# Side-chain substitutions in an antibody Fv directed at a bacterial SRPBCC family protein

The starting design is an antibody Fv, a pair of heavy and light variable domains, modelled against a bacterial protein of the SRPBCC family. None of the binders described here has been made or assayed, and both the structures and the effects on binding are computed.

Target sequence: MKYSVSITIDKPVDEVIALFDNVDNMKKWMEGLESFEHISGTPGEVGAKSRLEFKMGKREIEMIETITAKNLPEEFTGTYEAKGVFNIVKNSFEPLPDNKTKYSTEQEFQFKGFMKIIGLLMPGAFKKQSMKYLRDFKTFAESQ

Starting design: VH: QVQLQQSRAELARPGASVKMSCKASGYTSTDNIMQWVKQRPGQALEWIGYILASKNYIKNNQKFKDKATLTADKSSSTAYMQLSSLTSDDSAVYYCARKSNDIVYWGQGTTLTVSS VL: DIVLTQSPAILSVTPGDSVSLSCRASQSLDSVVHWYQQRSHESPRLLITYDDDLTSGIPSRFSGNGSGTDFTLNINSVETEDFGMYFCQQISPDSSTFGGGTKLEIK

This is the structural model for those sequences.
């Protein structure tokens, strides 16, 4: 499953990137994020692995983030592995006129086992959730 | 563009069985879920179940567990539903439906009349 | 099992009126309610997916909102082609349920 989503943020690209690349901000805009724990590699660099724990309603989700590419503003790519799901997220930031930023993500999901059924029944739910994260980041960034 | 062509109307006696079909066309269907829905005249839609033909994975509404049997033939892109032990309550229009991205494609419906 | 209760059962309006149709779930839902229109003698037609996403080709006078247990379909300035039945649907890996429907009819 592959798709792209984007949003316009009313801030200059350098300010947006500074907010995005700050780990301390993740809990401020990512709904449900309970913990972020560095596991291995150099924090914030390619090859770094981190454990993320989310609480989504009554469900608790653990995922392992690996940073695979970092060349901001053009690219920040991470992979996210959870039970039955492998997700590749390429973030990119483009300066726009009037000190605005286009924030885009390219998303790829690879499903195994039961998650294949969920991916076929509700493919639109994944895109909808991705847009929610973009809107929440926009709201956070513009409030700073 | 996907099209779903359902089999012709059926007339059956109580206690009999009928098997109706839903043929998909308009694109290659490798991993797709086909849903089945019942609607009696002037009443709401009732979900019967779905089938994922590529894995022969079936999920039924518990109400229809012993009534409806879902099967599929991947080579012909055709899904089937067999209704058994027919009663007058089984008289309805039966739809097949398939979701592709943001679009739900519906068959034209197959009318079943069960009469004594 | 999730039960969807639609209200009102019948809604009589004049073209140009704005209306809201209710769908209430017996349990909290994580934003997976779809809305269908069904005109007389026709197959259902998808209007809204995932609570509030307007389907391609559906007029913008249709909109959806809600979360948890309460979901709404809104029609701003009803047109003559809008009369018919409206159903909500929930989908999960284990089941799918339709509401009982709301008939939108001319007053």
């Amino acid at each position: 499953m592959k798709y792209s989503v984007s949003i316009t943020i009313d801030k200059p690209v350098d300010e947006v990137i500074a907010l995005f690349d700050n780990v301390d901000n993740m809990k401020k805009w990512m709904e449900g994020l309970e913990s972020f724990e560095h596991i291995s590699g150099t924090p914030g660099e390619v090859g770094a692995k981190s454990r993320l724990e989310f609480k989504m309603g009554k469900r608790e989700i653990e995922m392992i983030e690996t940073i695979t590419a970092k060349n901001l503003p053009e690219e920040f790519t991470g992979t996210y592995e959870a039970k039955g799901v492998f997700n590749i997220v390429k973030n990119s930031f483009e300066p726009l006129p009037d000190n605005k930023t286009k924030y885009s993500t390219e998303q790829e999901f690879q499903f195994k086992g039961f998650m294949k059924i969920i991916g076929l029944l509700m493919p639109g739910a994944f895109k909808k959730q991705s847009m929610k994260y973009l809107r929440d980041f926009k709201t956070f960034a513009e409030s700073q | 563009q996907v099209q779903l062509q359902q089999s012709r109307a059926e007339l059956a006696r109580p206690g009999a069985s009928v098997k109706m079909s839903c043929k998909a066309s308009g694109y290659t269907s490798t991993d797709n879920i086909m849903q089945w829905v019942k609607q009696r005249p002037g009443q709401a839609l009732e979900w019967i179940g779905y089938i994922l033909a590529s894995k022969n994975y079936i999920k039924n509404n518990q109400k229809f567990k012993d009534k409806a049997t879902l099967t599929a033939d991947k080579s012909s892109s055709t899904a089937y539903m067999q209704l058994s032990s027919l009663t007058s309550d089984d008289s309805a229009v039966y739809y097949c439906a398939r979701k592709s991205n943001d679009i739900v494609y519906w068959g034209q419906g197959t009318t079943l009349t069960v009469s004594s | 099992d999730i039960v969807l209760t639609q209200s009102p059962a019948i809604l009589s309006v004049t073209p140009g009126d704005s209306v809201s149709l209710s769908c209430r779930a017996s349990q909290s839902l994580d934003s997976v309610v779809h809305w269908y229109q069904q005109r007389s003698h026709e197959s259902p037609r998808l209007l809204i997916t995932y609570d509030d996403d307007l389907t391609s080709g559906i007029p913008s006078r249709f909109s959806g909102n809600g979360s948890g247990t309460d979901f709404t379909l809104n029609i701003n300035s009803v047109e003559t082609e809008d009369f018919g039945m409206y159903f909500c649907q929930q989908i999960s890996p284990d089941s799918s349920t339709f509401g009982g429907g709301t008939k939108l009819e001319i007053k």

Numbering runs sequentially along each chain rather than following an antibody scheme. Binder residues are labelled heavy or light, and unlabelled residues belong to the target.

The Fv sits on a largely helical, hydrophobic stretch from Phe114 to Lys128. Heavy Asp31, Ile33 and Leu52 lie against Leu120, while heavy Ile33 and Tyr50 and light Ile91 and Pro93 surround Leu121. Light Pro93 also reaches Phe114 and Ile118. Heavy Tyr57 covers Ile117, and heavy Lys55 lies near the like-charged Lys116. Further along, light Tyr50 rests on Gly124, Ala125 and Lys128 and hydrogen-bonds to the Gly124 backbone, while light Asp52 and Asp53 form salt bridges with Lys128.

Each variant is built on and compared with the template, the best design up to that point.

## 1. Heavy L52I

The binder with heavy L52I should bind the target more avidly than the template. In CDR-H2, heavy Leu52 lies against Leu120, whereas the isoleucine meets Ile117. Heavy Lys55 gains contact with Ile117 and Leu120, and heavy Tyr57 with Phe114, although heavy Ile33 leaves Leu120. Moving the side-chain branch closer to the backbone may let the loop fit the hydrophobic helix more closely. The variant becomes the template.

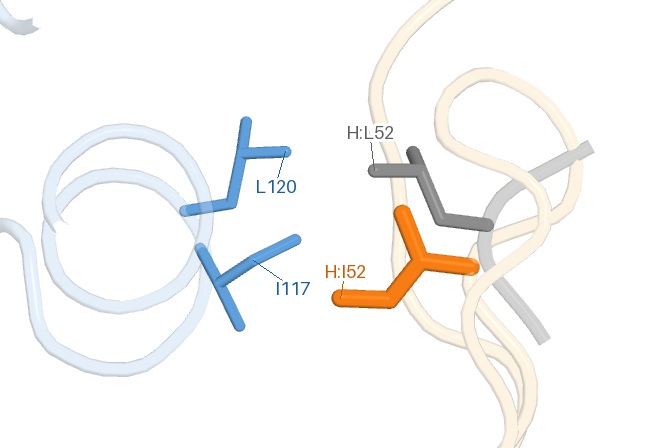
Heavy L52I with Ile117 and Leu120, showing the old side chain in gray, the new one in orange and target residues in blue. Here and below, any dashes link polar atoms that lie close in one sampled model; some don't hold up in repeat predictions, and the text doesn't count them.

## 2. Heavy K99W

Incorporating heavy K99W is predicted to reduce affinity sharply. Heavy Lys99, in CDR-H3, donates a hydrogen bond to the Leu121 backbone. Tryptophan loses this bond and only grazes Leu120, Leu121 and Pro123. Heavy Ile52 gains Leu120, but heavy Tyr57 loses Phe114. A rigid, bulky ring seems a poor replacement for a flexible donor, even beside hydrophobic residues. The template is retained.

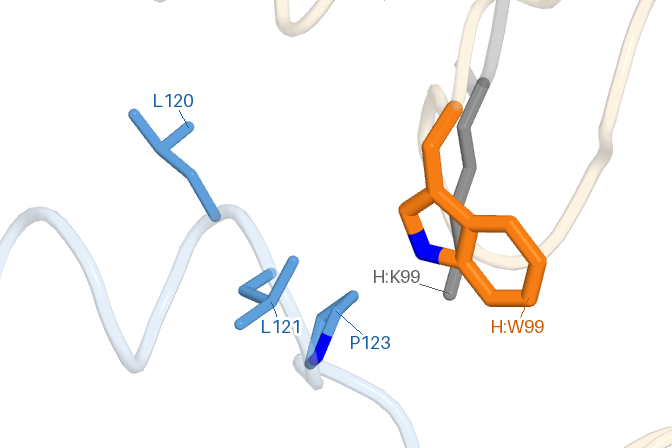
Heavy K99W with Leu120, Leu121 and Pro123.

## 3. Heavy I33V/K55V

Of the template and the heavy I33V/K55V variant, the better predicted binder is the variant. Heavy Val33, in CDR-H1, keeps the isoleucine's contact with Leu121. Heavy Val55 touches Lys116 and Leu120, where the lysine touched Ile117 and Leu120, and heavy Ile52 shifts from Ile117 to Leu120. Removing a positive charge near Lys116 plausibly helps, but the effects of the two substitutions cannot be separated. Both are carried forward.

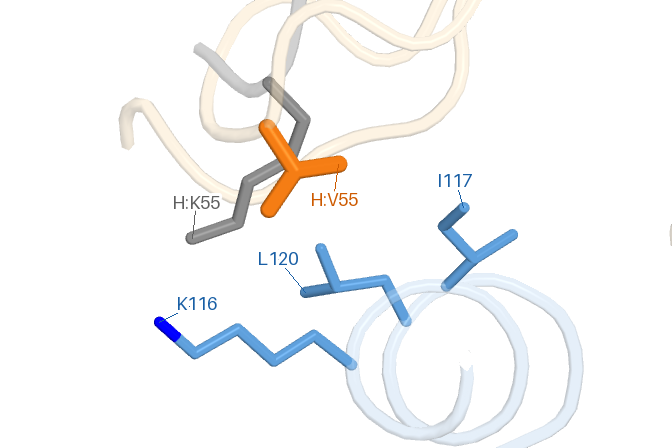
Heavy K55V with Lys116, Ile117 and Leu120.

## 4. Heavy D102P/light P93V

Heavy D102P/light P93V likely disfavors complex formation. Light Val93, in CDR-L3, keeps the proline's contacts with Phe114 and Ile118 but loses Leu121. In CDR-H3, heavy Asp102 brushes Pro123 and Gly124, whereas proline there makes no lasting contact, though heavy Asn101 now meets Pro123. Removing one proline and adding another could disturb either loop. Neither substitution is kept.

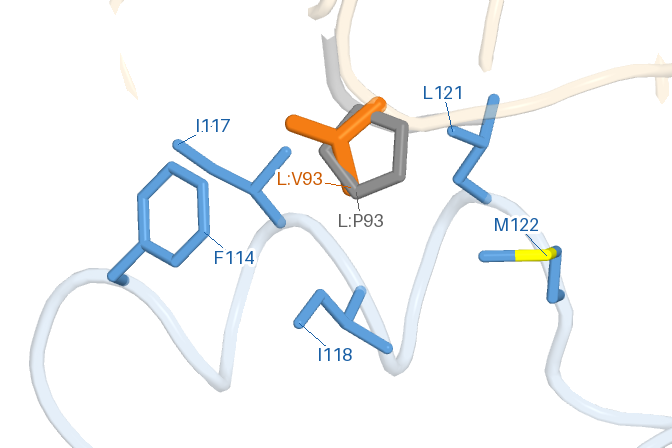
Light P93V with Phe114, Ile117, Ile118, Leu121 and Met122.

## 5. Heavy K99Q/light D51Y

For binding to the target, heavy K99Q/light D51Y is predicted to be beneficial. Heavy Gln99 preserves the hydrogen bond to the Leu121 backbone with an uncharged donor. Light Asp51, in CDR-L2, has no persistent contact, whereas tyrosine lies against Lys128. The backbone of light Tyr50 loses its hydrogen bond to that lysine. A neutral amide may be easier to bury than a charge, and an aromatic ring suits lysine's long aliphatic stem, so either change could account for the gain.

Both enter the template. In this model, light Val32, Tyr50 and Pro93 touch Met122, and heavy Asp102 lies against Pro123 and hydrogen-bonds to the Gly124 backbone.

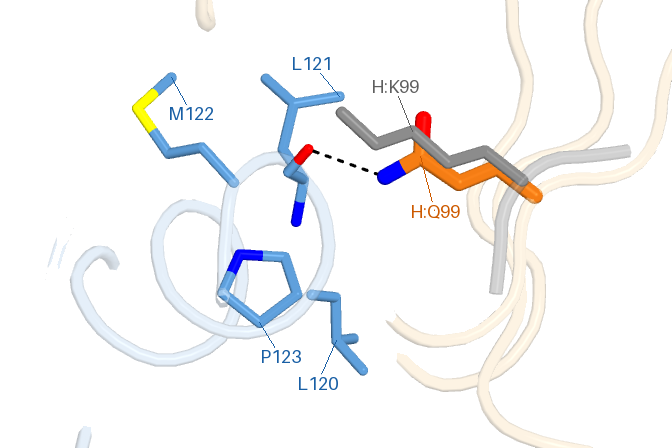
Heavy K99Q with Leu120, Leu121, Met122 and Pro123.

## 6. Heavy Y50G

The binder with heavy Y50G should bind much less avidly than the template. The CDR-H2 tyrosine rests against Leu121, which glycine cannot reach. Light Pro93 also loses Leu121, and heavy Val55 loses Lys116. A new salt bridge between light Asp30 and Arg59 does not compensate. The ring probably forms a wall of the pocket around Leu121, and the template keeps it.

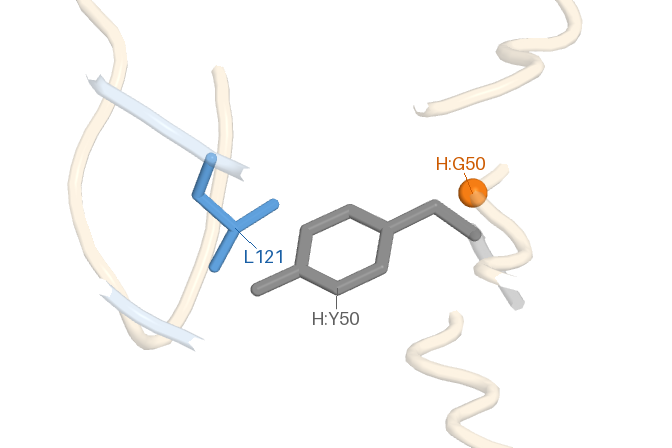
Heavy Y50G with Leu121.

## 7. Light T55K

Incorporating light T55K is expected to leave affinity essentially unaltered. Neither threonine nor lysine at this CDR-L2 position engages the target persistently, so the added charge presumably faces solvent. The substitution is not adopted.

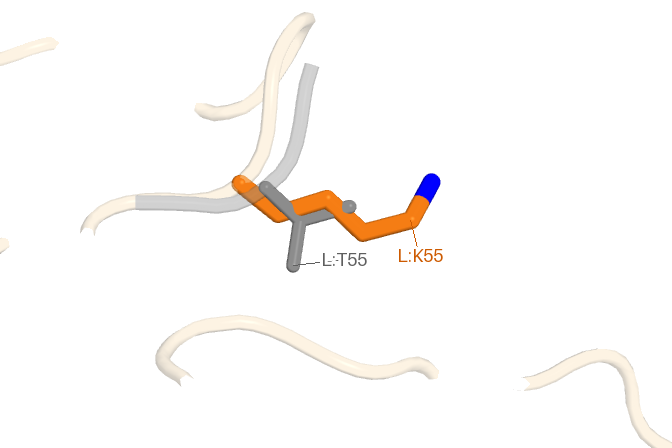
Light T55K, with no target residue near enough to be drawn.

## 8. Light Y50W/I91V

Between the template and the light Y50W/I91V variant, the prediction favors the template. Tryptophan covers Met122, Gly124, Ala125 and Lys128 as light Tyr50 does, but lacks its hydrogen bond to the Gly124 backbone. In CDR-L3, the shorter light Val91 only skims Leu121, where isoleucine sits firmly, and heavy Tyr57 loses Phe114. The lost bond and the looser pocket could each contribute. The variant is set aside.

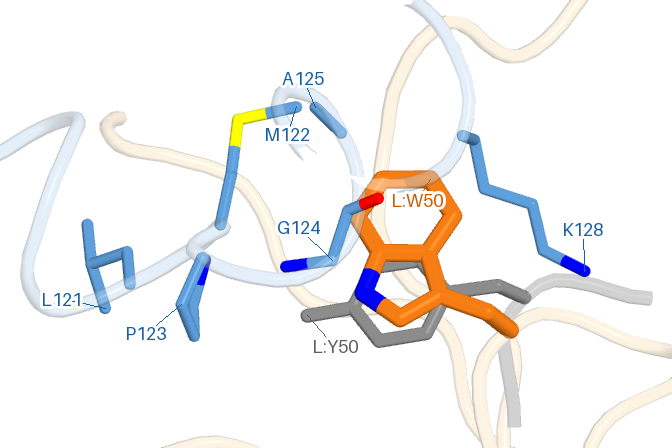
Light Y50W with Leu121, Met122, Pro123, Gly124, Ala125 and Lys128.

## 9. Light Y50F

Light Y50F likely disfavors complex formation. Phenylalanine still covers Met122, Gly124 and Lys128 and trades Ala125 for Pro123, but it cannot hydrogen-bond to Gly124. Heavy Val33 also replaces heavy Val55 against Leu120. Because only the hydroxyl is removed, this variant suggests that the tyrosine's hydrogen bond matters beyond its ring contacts. The template stands.

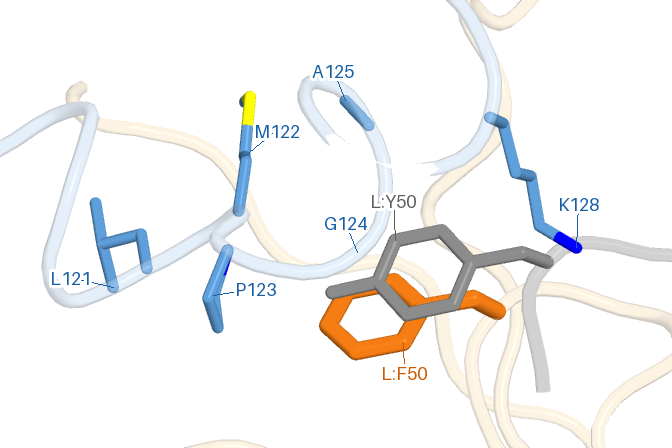
Light Y50F with the target segment from Leu121 to Ala125 and with Lys128.

## 10. Heavy Y57G/D102Q

For binding, heavy Y57G/D102Q is computed to be about neutral. Heavy Tyr57 covers Phe114 and Ile117, whereas glycine only grazes Ile117. Heavy Gln102 gives up the aspartate's Pro123 contact and Gly124 hydrogen bond, merely brushing Gly124. Light Pro93 loses Leu121, while heavy Val33 gains Leu120 and light Asp30 forms a salt bridge with Arg59. These gains may offset the losses, or the lost contacts may contribute little. The template is unchanged.

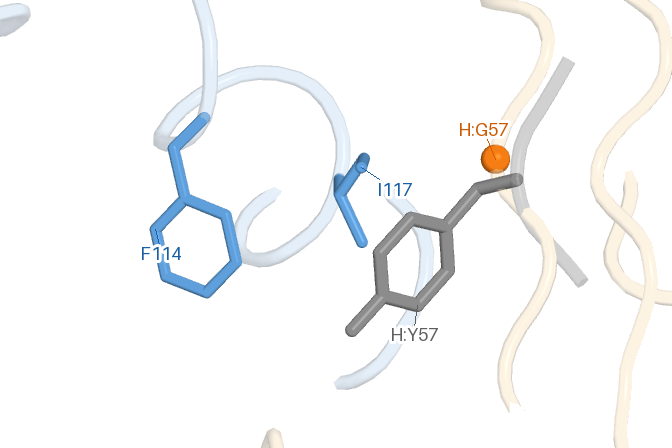
Heavy Y57G with Phe114 and Ile117.

## 11. Heavy D31G/D102S

The binder with heavy D31G/D102S should bind about as avidly as the template. Glycine retains only a trace of the contact between heavy Asp31, in CDR-H1, and Leu120. Heavy Ser102 likewise barely reaches Gly124, without the aspartate's hydrogen bond or Pro123 contact. Heavy Val33 gains Leu120, while heavy Tyr57 loses Phe114 and light Pro93 loses Leu121. Neither aspartate appears essential, but the variant offers no advantage and is not kept.

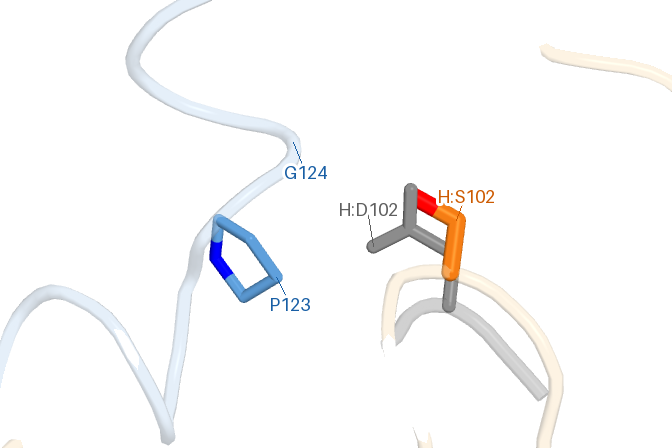
Heavy D102S with Pro123 and Gly124.

## 12. Light V32L/Y50W

Incorporating light V32L/Y50W is predicted to reduce affinity. In CDR-L1, light Leu32 touches Met122 just as valine does. Light Trp50 exchanges the tyrosine's Ala125 contact for Pro123 and again lacks the hydrogen bond to Gly124, which heavy Asp102 also loses. The result is consistent with a need for the tyrosine hydroxyl, though the leucine may share responsibility. The template is retained.

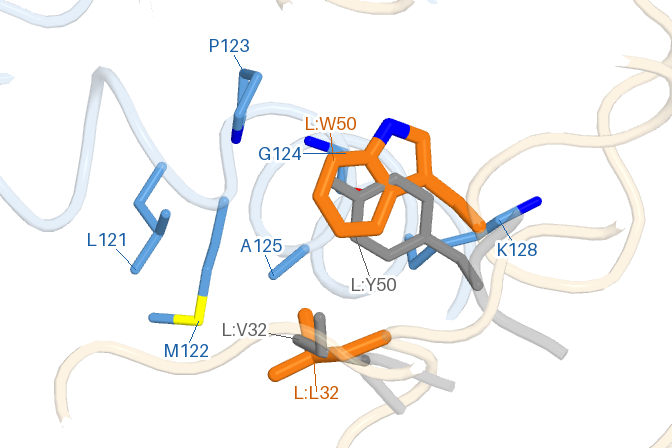
Light V32L/Y50W with Leu121, Met122, Pro123, Gly124, Ala125 and Lys128.

## 13. Heavy Y50A

Of the template and the heavy Y50A variant, the template is by far the better predicted binder. The variant cannot be placed reliably on the target, so its contacts are unknown. Since alanine and glycine both fare poorly, the likely cause is the missing ring against Leu121, rather than glycine's flexibility alone. Heavy Tyr50 stays.

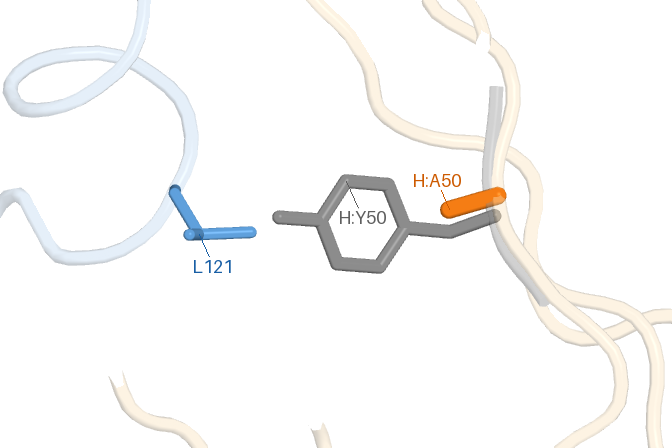
Heavy Y50A with Leu121, the variant being superimposed on the template's pose.

## 14. Heavy N101W/light Y50L

Heavy N101W/light Y50L likely disfavors complex formation strongly. In CDR-H3, heavy Asn101 only brushes Pro123, whereas tryptophan lies against both Pro123 and Met1. Light Leu50 retains contact with Gly124 and Lys128 but loses Met122, Ala125 and the hydrogen bond. Heavy Tyr57 also leaves Phe114. Losing both the ring and the hydroxyl of light Tyr50 could explain the large drop, although the tryptophan may add to it. Neither substitution is carried forward.

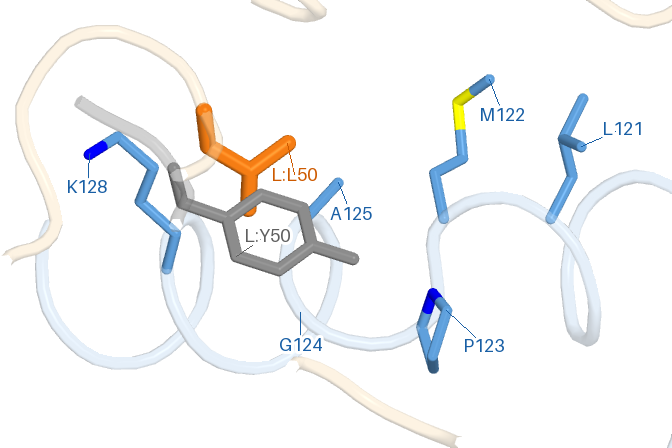
Light Y50L with Leu121, Met122, Pro123, Gly124, Ala125 and Lys128.

## 15. Light S92M/P93I

For binding, light S92M/P93I is predicted to be roughly neutral. Light Met92, like the serine, only skims Leu121 and Met122. Light Ile93 keeps the proline's contacts with Phe114, Ile118 and Leu121 and exchanges Met122 for Ile117. One hydrophobic fit apparently replaces another of similar value, and the template is kept.

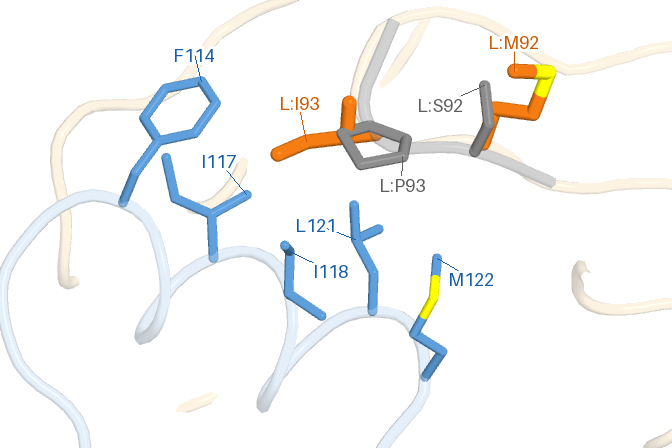
Light S92M/P93I with Phe114, Ile117, Ile118, Leu121 and Met122.

## The resulting design and what the target favors

The best design overall is variant 5, which carries heavy I33V/L52I/K55V/K99Q and light D51Y. It is predicted to bind far better than the starting design, and its interface is modelled with confidence.

Final design: VH: QVQLQQSRAELARPGASVKMSCKASGYTSTDNVMQWVKQRPGQALEWIGYIIASVNYIKNNQKFKDKATLTADKSSSTAYMQLSSLTSDDSAVYYCARQSNDIVYWGQGTTLTVSS VL: DIVLTQSPAILSVTPGDSVSLSCRASQSLDSVVHWYQQRSHESPRLLITYYDDLTSGIPSRFSGNGSGTDFTLNINSVETEDFGMYFCQQISPDSSTFGGGTKLEIK

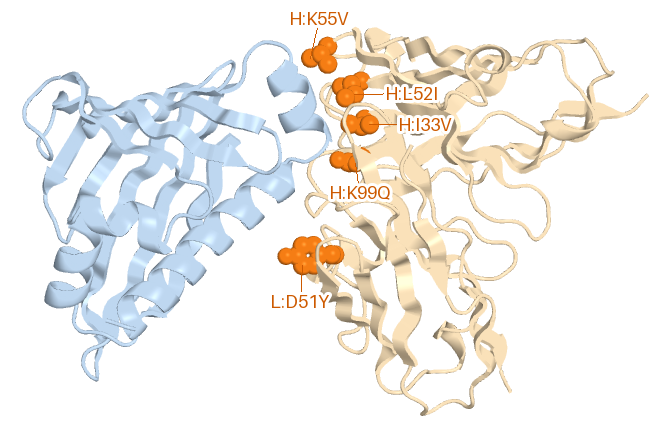
The final complex, with the target in pale blue, the binder in pale orange and side chains that differ from the start as orange spheres.

The predictions favor a hydrophobic enclosure around Leu121, formed by the ring of heavy Tyr50 with heavy Val33, light Ile91 and a nonpolar residue at light 93. They also favor well-placed hydrogen bonds to the target backbone, from a slender donor such as glutamine at heavy 99 to Leu121 and from light Tyr50 to Gly124.

Near Lys116 and Leu120, the preferred design has branched, uncharged side chains at heavy 52 and 55. At Lys128 it has light Tyr51 alongside light Asp52 and Asp53, although those aspartates are never varied. Heavy 31, 57 and 102 and light 55 and 92 appear more tolerant, with the caveat that variants shortening light 91 or placing proline at heavy 102 fare worse in combination with other changes.

The predictions argue most clearly against a small residue at heavy 50, tryptophan at heavy 99, and the replacement of light Tyr50 by side chains that cover the same surface without its hydrogen bond.